# Mutating a nanobody against a YolD-like protein

The surface covered by the binder was a largely hydrophobic face of a YolD-like family protein from Peribacillus. It was assembled from several strands, a short helix and adjoining loop residues, and it offered both nonpolar side chains and exposed backbone groups. The binder was a nanobody of 122 residues that reached this face with all three of its complementarity-determining regions (CDRs).

Target sequence: MHTAMEFSSTVKFTVWKDGFDWEYTGMIHRLDPITNLIYLELEKEKGHIIKIKFQDIVSVEVNPTEGY

Starting nanobody: QVQLVESGGGSVQPGESLRLSCQASGRSFIALISAWYRQAPGKQRELVARISSSGRTHYGDSAWGRFTISRDNTRNTVYLQMTSLNVEDTAVYYCNGAIVDLGSGLGLAEYWGRGTQVTVSS

This is the structural model for those sequences.
């Protein structure tokens, strides 16, 4: 049995910060509701984990479809 | 387990208004995004509006300045105020959320309500 922390889904977050929308796509490494942070491992930079504040998130797309 | 329940749908005449409500129920959760979608017969489901946990809003083309999304954090309720309704607004309206469930292994997931029918006809 695998752990409950096994994620197979990619998530795209749009984040409003400093007057701009920023898009980040990756897999959730950790979710911390005490500090209201999502730790996202970026899809395009393996091993690069960023922190996203819950309050800055303006959209979420689970399993985003690549544009054509 | 979080559940989303819509209410406020019904039948109205063109030009009238309706307010839809979406009540989120569950023991412990945080809604990062709340949204309204709609689906008319024979059409794909489309975004009507969404609101972030900080209150930032985005409206789909179908809302065209006529609809307002809002939330009441003390009641865990999201509203869609619809004005100047026309026949093309006839659809099932769905509540949607990107929600952190604090009681079920601490995950982020997408949740959907069962929908509420809005019918606009003479």
């Amino acid at each position: 049995m695998h752990t409950a922390m096994e994620f197979s889904s990619t998530v795209k977050f749009t984040v409003w910060k400093d007057g701009f929308d920023w898009e980040y796509t990756g897999m959730i490494h950790r979710l911390d509701p005490i500090t209201n942070l999502i730790y996202l491992e970026l899809e395009k930079e393996k091993g690069h984990i960023i922190k996203i504040k819950f309050q800055d998130i303006v959209s979420v797309e689970v399993n985003p479809t690549e544009g054509y | 387990q979080v559940q989303l329940v819509e209410s406020g749908g019904g039948s109205v005449q063109p030009g009238e208004s309706l307010r839809l409500s979406c009540q989120a129920s569950g023991r412990s959760f945080i809604a990062l995004i709340s949204a309204w979608y709609r689906q008319a017969p024979g059409k794909q489901r489309e975004l009507v509006a969404r609101i972030s946990s900080s209150g930032r809003t985005h409206y789909g083309d179908s809302a065209w300045g006529r609809f307002t999304i809002s939330r009441d954090n003390t009641r865990n309720t999201v509203y869609l105020q619809m004005t100047s309704l026309n026949v093309e607004d006839t659809a099932v309206y769905y509540c949607n959320g990107a929600i952190v469930d604090l009681g079920s292994g601490l995950g982020l997931a997408e949740y959907w309500g069962r929908g509420t029918q809005v019918t606009v006809s003479s």

All structures and outcomes here were computed predictions, with no binding measurements behind them. Residues are numbered sequentially along each chain, without an antibody numbering scheme. At each step, a script made mutations in the incumbent, the best design so far, and the variant was compared with it.

## Step 1: p.Ile30Ala + p.Val100Ala + p.Leu108Ile

These mutations produced a large predicted loss. In the starting nanobody, Ile30 of CDR1 lay against target Phe54, while in CDR3 Val100 met target Leu31 and Leu108 met target Phe13 and Ile28. The variant could not be placed reliably on the target. The two alanines probably removed useful hydrophobic surface, although the three changes could not be judged separately.

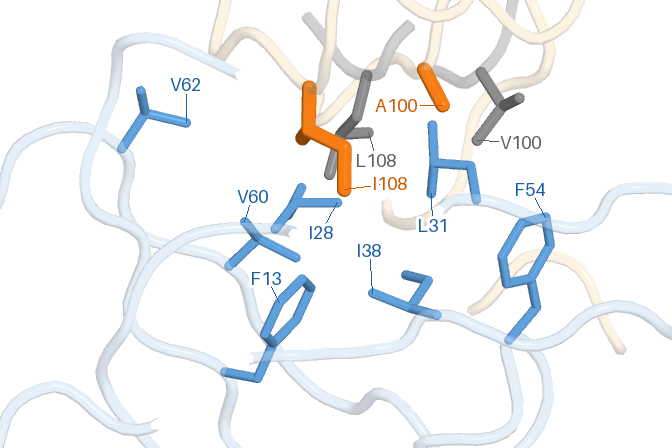
The p.Leu108Ile and p.Val100Ala sites near target Phe13, Ile28 and Leu31, with old side chains gray, new ones orange and target residues blue. Dashes in these pictures mark polar contacts in a single prediction; some don't hold up in repeat predictions, and the text doesn't count them.

## Step 2: p.Ile30Tyr + p.Arg56Trp + p.Leu108Ile

The variant ranked far lower than the incumbent. Binder Arg56, in CDR2, had rested against target Trp16 and Val58. Tryptophan replaced its flexible, charged chain with rigid rings, and tyrosine added bulk beside target Phe54. No trustworthy binding arrangement emerged. Crowding was one possible cause, and the isoleucine at 108, shared with step 1, was another.

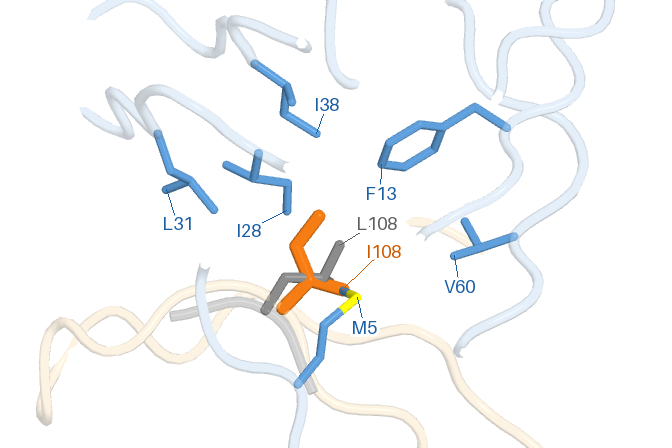
The p.Leu108Ile site with target Phe13, Ile28, Leu31 and Ile38.

## Step 3: p.Leu102Phe

This single CDR3 mutation was inferior by the score. Binder Leu102 had touched Pro33 in a target loop. Phenylalanine kept that contact and also reached target Phe54, so the contacts alone did not explain the loss. Aromatic rings often pair well with proline, but this rigid ring may have fitted the local space less comfortably than an aliphatic chain.

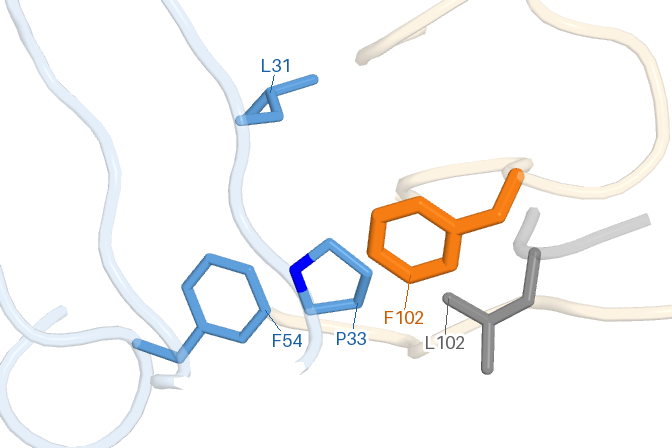
The p.Leu102Phe site among target Leu31, Pro33 and Phe54.

## Step 4: p.Ser52Ala + p.Val100Leu + p.Leu108Val

The combination was predicted to be severely damaging. Binder Ser52, in CDR2, had sat against target Val58. The CDR3 changes lengthened the side chain facing target Leu31 and shortened the one facing Phe13 and Ile28. The modelling gave no dependable complex. All three replacements were chemically conservative, which suggested that shape mattered as well as hydrophobicity.

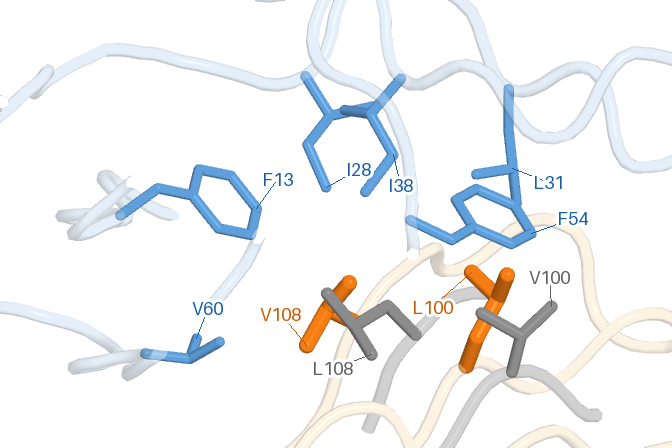
The p.Leu108Val and p.Val100Leu sites near target Phe13, Ile28 and Leu31.

## Step 5: p.Leu32Trp + p.Ser54Gln + p.Arg56Ile

A large predicted loss followed. Binder Leu32, in CDR1, had shared target Phe54 with Ile30, and binder Ser54, in CDR2, had hydrogen-bonded to the backbone of target Gln55. Both were enlarged, while the arginine beside target Trp16 became shorter and uncharged. With the variant's position uncertain, no single disruption could be identified.

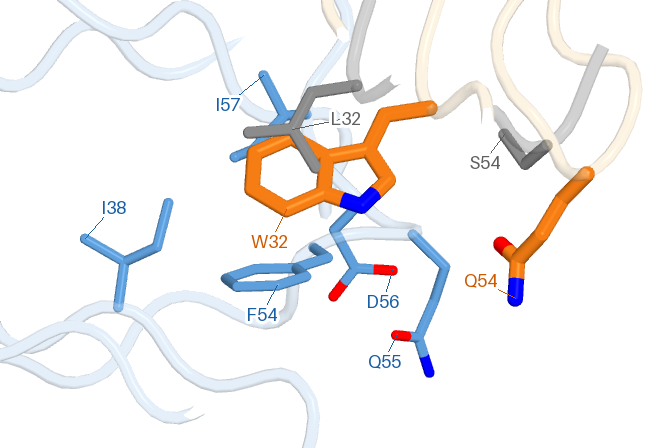
The p.Leu32Trp and p.Ser54Gln sites beside target Phe54, Gln55 and Ile57.

## Step 6: p.Ser52Ile

Isoleucine at this CDR2 position ranked lower. It kept the serine's contact with target Val58 and added Ile57, but its neighbours shifted. Binder Arg50 lost its packing against target Ser59, Arg56 lost Val58, and the hydrogen bond to the Gln55 backbone passed from binder Ser54 to Ser53. Further away, binder Leu108 gained target Val60. The branched side chain appeared too bulky to leave CDR2 seated as before.

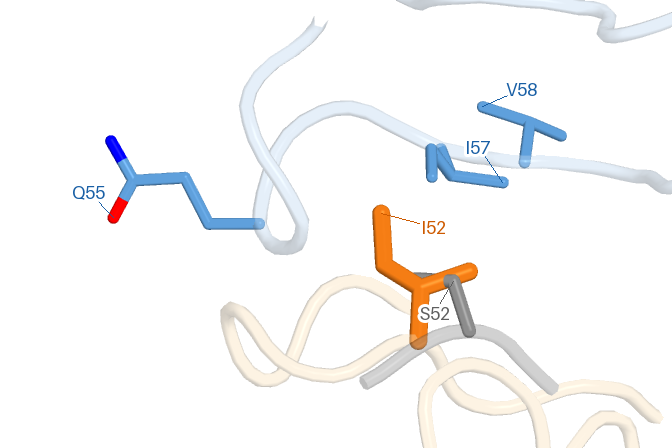
The p.Ser52Ile site facing target Gln55, Ile57 and Val58.

## Step 7: p.Ile33Val

This mutation gave a predicted gain and became the incumbent. Binder position 33, in CDR1, lay against target Ile57, Val58 and Ser59 with either side chain. Valine retained the branched, nonpolar shape with one carbon fewer, perhaps allowing an easier fit against the strand. Contacts also appeared near the target's N-terminus, between binder Leu108 and target Met5 and between binder Trp112 and target Met1, though their contribution was unclear.

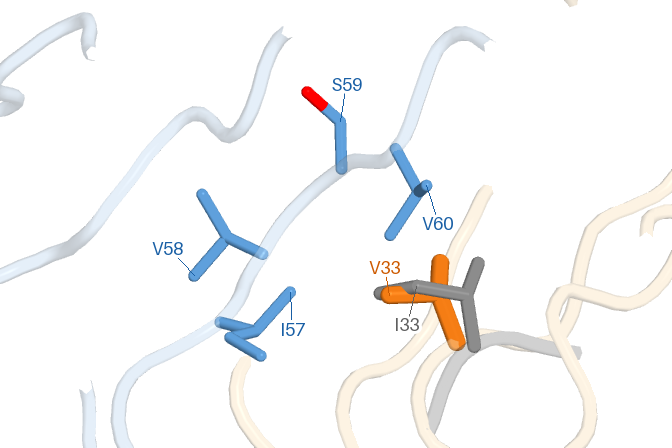
The p.Ile33Val site against target Ile57, Val58, Ser59 and Val60.

## Step 8: p.Glu110Asn

The change was predicted to be tolerated, with about the same rank, and Glu110 stayed. This CDR3 glutamate had formed a backbone-to-backbone hydrogen bond with target Thr3. Asparagine lacked that bond and only grazed target Val60 and Val62, and binder Trp112 left target Met1. Neither the negative charge nor these N-terminal contacts seemed essential.

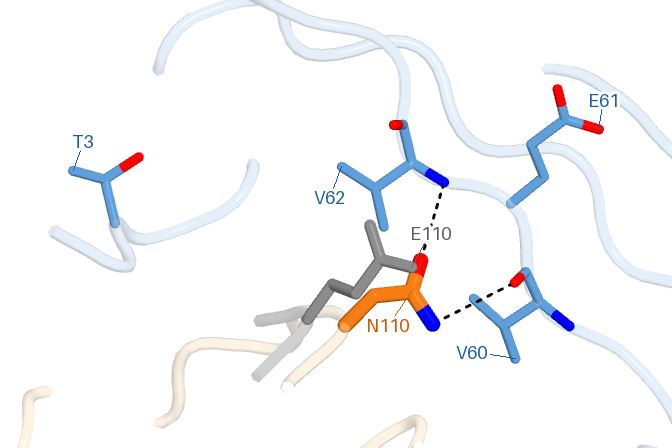
The p.Glu110Asn site near target Thr3, Val60 and Val62.

## Step 9: p.Leu106Phe

The ranking was essentially unchanged, so the incumbent remained. Binder Leu106, in CDR3, had touched target Leu31 and Pro33 in the starting design but had no consistent partner in the incumbent. Phenylalanine reached Pro33, while the contact between binder Trp112 and target Met1 disappeared. There was apparently room for a ring here, but little net reward.

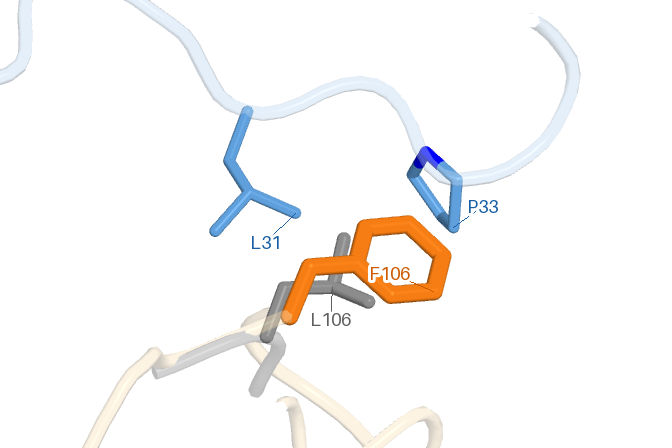
The p.Leu106Phe site beside target Leu31 and Pro33.

## Step 10: p.Val33Ile + p.Ser52Gly + p.Ala109Gly

This set was inferior by the score. Binder Ile33 met the same target residues as valine. Gly52 gave up the packing on target Val58 and only brushed Ile57, and binder Arg56 lost Val58 too. In CDR3, position 109 remained marginally in touch with the target's N-terminus. Binder Ser53 gained a hydrogen bond to the target Phe54 backbone, and Leu106 reached target Leu31. Undoing step 7 may have contributed to the loss, as may the flexibility of two glycines.

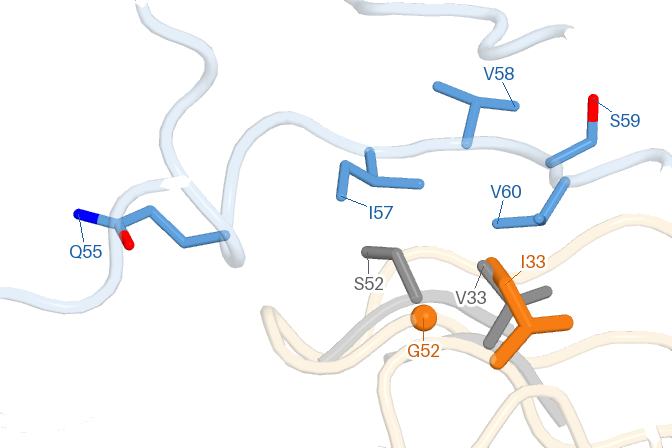
The p.Val33Ile and p.Ser52Gly sites along target Ile57, Val58 and Ser59.

## Step 11: p.Leu32Ile + p.Val33Glu + p.Leu102Phe

The predicted loss was large, and no credible binding geometry was found. Glutamate put a charge where binder Val33 had lain against target Ile57, Val58 and Ser59, and burying an unpaired carboxylate is usually costly. That was only a candidate explanation, because the variant also reshaped a contact with target Phe54 and included the phenylalanine that had ranked lower in step 3.

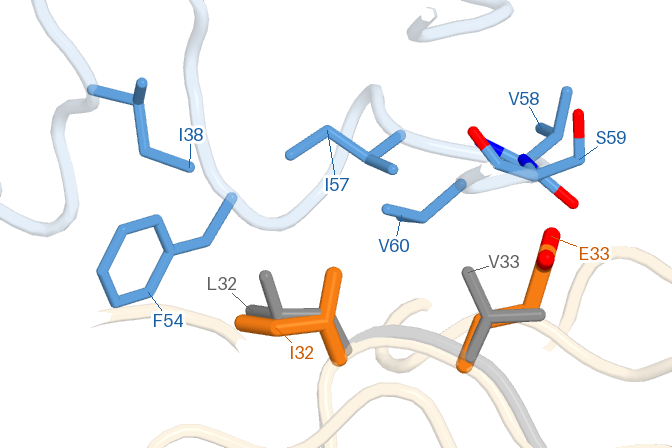
The p.Leu32Ile and p.Val33Glu sites near target Phe54, Ile57 and Val58, with the variant laid onto the earlier design's pose.

## Step 12: p.Ile30Asn + p.Ser54Asn + p.Glu110His

Together these ranked far below the incumbent. The replaced binder residues had supplied nonpolar contact with target Phe54 and hydrogen bonds to the backbones of Gln55 and Thr3, respectively. The new complex was too uncertain to read. Since position 110 had accepted a substitution in step 8, suspicion fell more on the asparagines, particularly the polar amide beside the Phe54 ring.

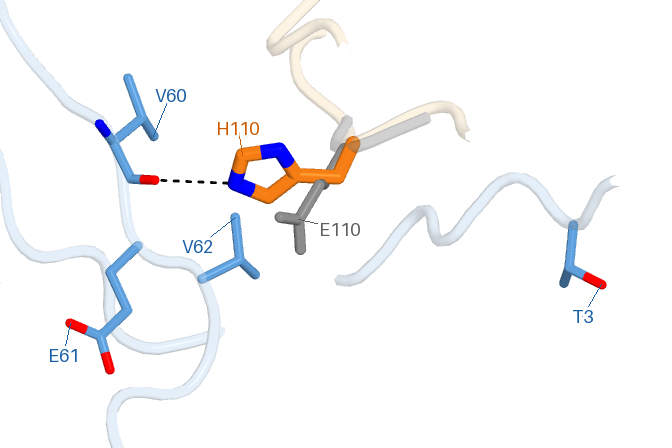
The p.Glu110His site near target Thr3, Val60 and Glu61.

## Step 13: p.Leu102Met + p.Leu106Gly + p.Glu110Lys

This CDR3 combination was predicted to be advantageous, and all three mutations entered the incumbent. Binder Met102 preserved the contact with target Pro33 using a flexible, unbranched chain. Gly106, replacing a leucine with no steady partner, lightly touched target Leu31. Lys110 hydrogen-bonded to the backbone of target Val60, in place of the glutamate's bond to Thr3, and the contacts with target Met1 and Met5 were lost. A hold on the strand may have been worth more than one on the terminus, but no mutation was isolated for credit.

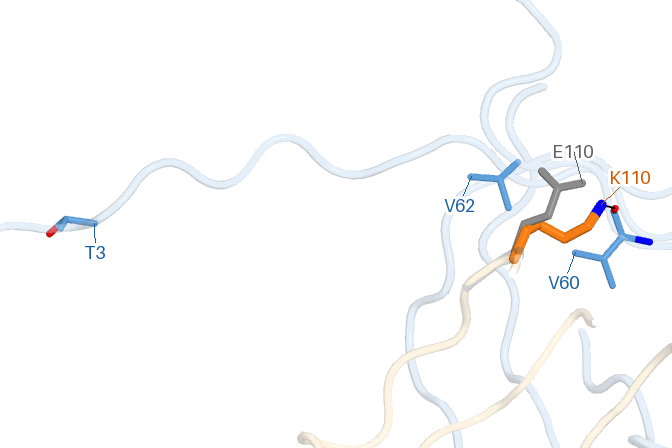
The p.Glu110Lys site with target Thr3, Val60 and Val62.

## Step 14: p.Ser52Ala

Alanine was predicted to be neutral and was not carried forward. It lay against target Val58 as serine had, although binder Ser54 lost both its hydrogen bond and its packing with target Gln55. Set beside step 6, this suggested that small size mattered more at 52 than the hydroxyl. It also pointed to the CDR3 mutations as the likelier trouble in step 4, albeit in a different background.

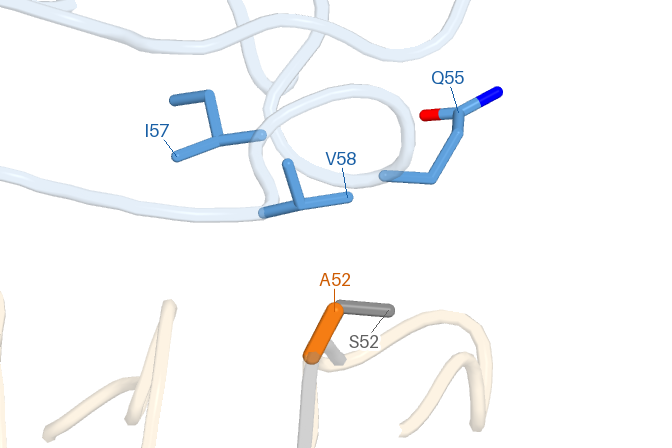
The p.Ser52Ala site facing target Gln55, Ile57 and Val58.

## Step 15: p.Ser53Gly + p.Arg56Lys + p.Leu108Tyr

These changes were predicted to be heavily damaging, leaving the binder without a convincing placement. Binder Ser53, in CDR2, had only skimmed target Phe54 and Gln55. Lysine kept the charge at 56 but lacked the flat guanidinium group that can lie against a ring such as target Trp16. Tyrosine brought bulk and a hydroxyl to the nonpolar site at target Phe13 and Ile28. Either could have spoiled the fit.

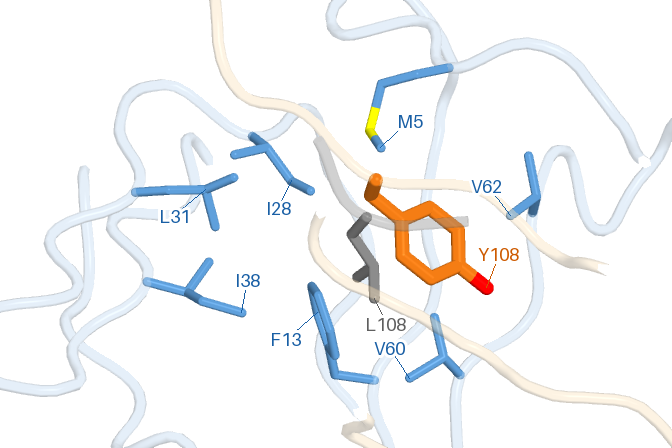
The p.Leu108Tyr site among target Phe13, Ile28, Leu31 and Val60.

## Step 16: p.Ser28Asp + p.Val33Ile + p.Ser54Gly

The variant was far inferior by the score, although a complex could still be modelled. Binder position 28, in CDR1, had no stable target contact before or after, and Ile33 kept the valine's partners. Gly54 lost the hydrogen bond to target Gln55 and scarcely met that residue. Meanwhile, binder Ile30 gained target Pro33, and Ser53 bonded to the target Phe54 backbone. The Gln55 bond had vanished harmlessly in step 14, so the contacts left the size of this loss unexplained.

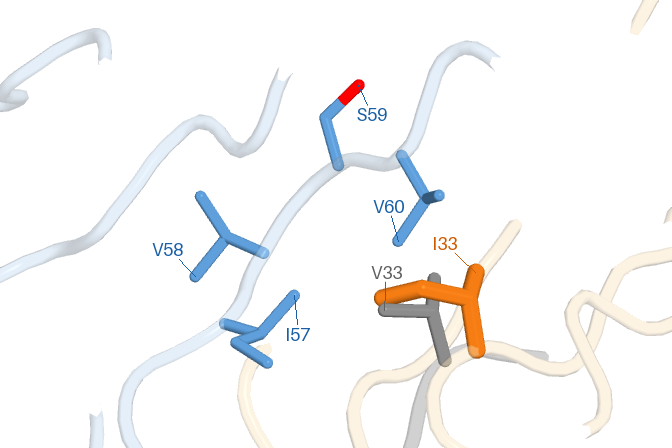
The p.Val33Ile site beside target Ile57, Val58 and Ser59.

## Step 17: p.Ile30Met + p.Arg50Ala + p.Val100Gly

The result was a large predicted loss, with no reliable model of binding. Binder Arg50, in CDR2, had hydrogen-bonded to the target Val58 backbone and lain against Ser59, while Val100 had come to span target Leu31 and Phe54. Alanine and glycine had little with which to replace those interactions, and methionine altered another Phe54 contact. Several supports were probably weakened at once.

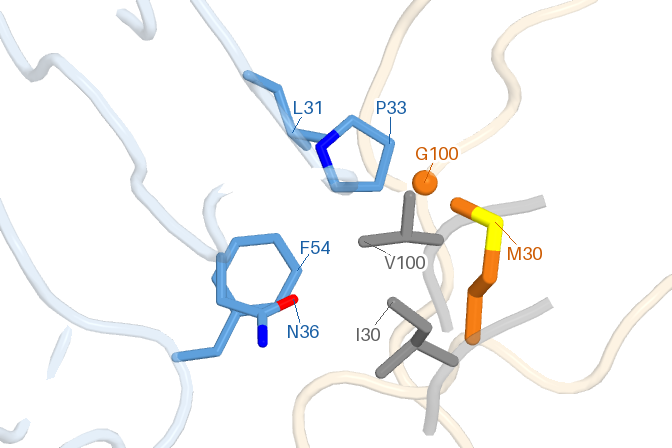
The p.Ile30Met and p.Val100Gly sites near target Leu31, Pro33 and Phe54.

## Step 18: p.Val33Ile

Restoring isoleucine by itself ranked lower, and valine was retained. Both binder side chains touched target Ile57, Val58 and Ser59, so the contacts did not reveal the cause. The result nevertheless mirrored step 7 in a changed background, supporting the inference that this site had limited room.

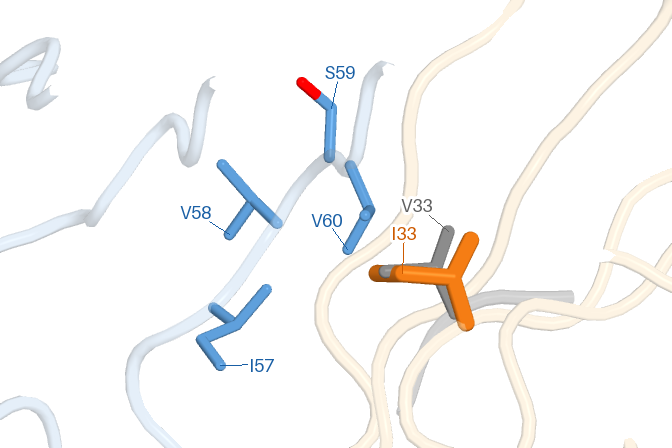
The p.Val33Ile site against target Ile57, Val58, Ser59 and Val60.

## The resulting design

The best design was the incumbent from step 13, carrying p.Ile33Val + p.Leu102Met + p.Leu106Gly + p.Glu110Lys. It ranked far higher than the starting nanobody, and its interface was predicted with moderate confidence.

Final nanobody: QVQLVESGGGSVQPGESLRLSCQASGRSFIALVSAWYRQAPGKQRELVARISSSGRTHYGDSAWGRFTISRDNTRNTVYLQMTSLNVEDTAVYYCNGAIVDMGSGGGLAKYWGRGTQVTVSS

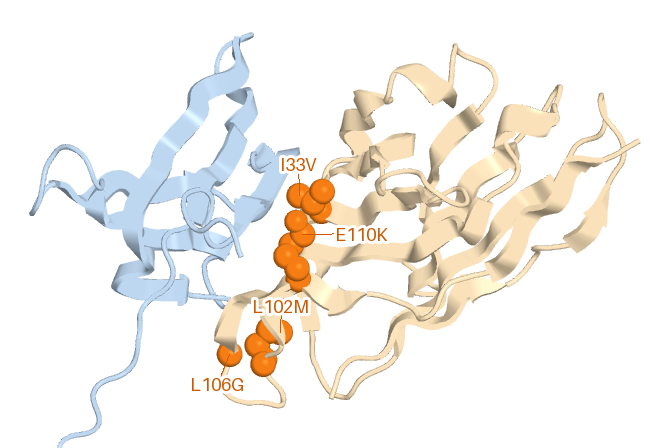
The whole final complex, with the target pale blue, the binder pale orange and side chains that differ from the start as orange spheres.

## What the predictions favored on this target

The predictions favored aliphatic side chains of fitting size across the hydrophobic face. Binder Ile30, Leu32 and Val100 gathered around target Phe54, with Val100 also meeting Leu31. Binder Leu108 covered target Phe13 and Ile28, and Ala98 met Val60. Every variant that altered 30, 32, 100 or 108 ranked far lower, though always with several mutations present. Against target Pro33, leucine or methionine served at binder position 102, whereas phenylalanine was disfavored.

Along target residues 57 to 59, the preference was for compact side chains: valine over isoleucine at binder position 33, and serine or alanine at 52. Polar binder residues engaged the target backbone, Arg50 at Val58, Ser54 at Gln55 and Lys110 at Val60, while Arg56 lay against Trp16. Positions 106 and 110 allowed the most freedom. The changes to avoid were extra bulk at 33 or 52 and, less certainly, charged or polar groups in the nonpolar contacts and drastic trimming of the side chains that held them.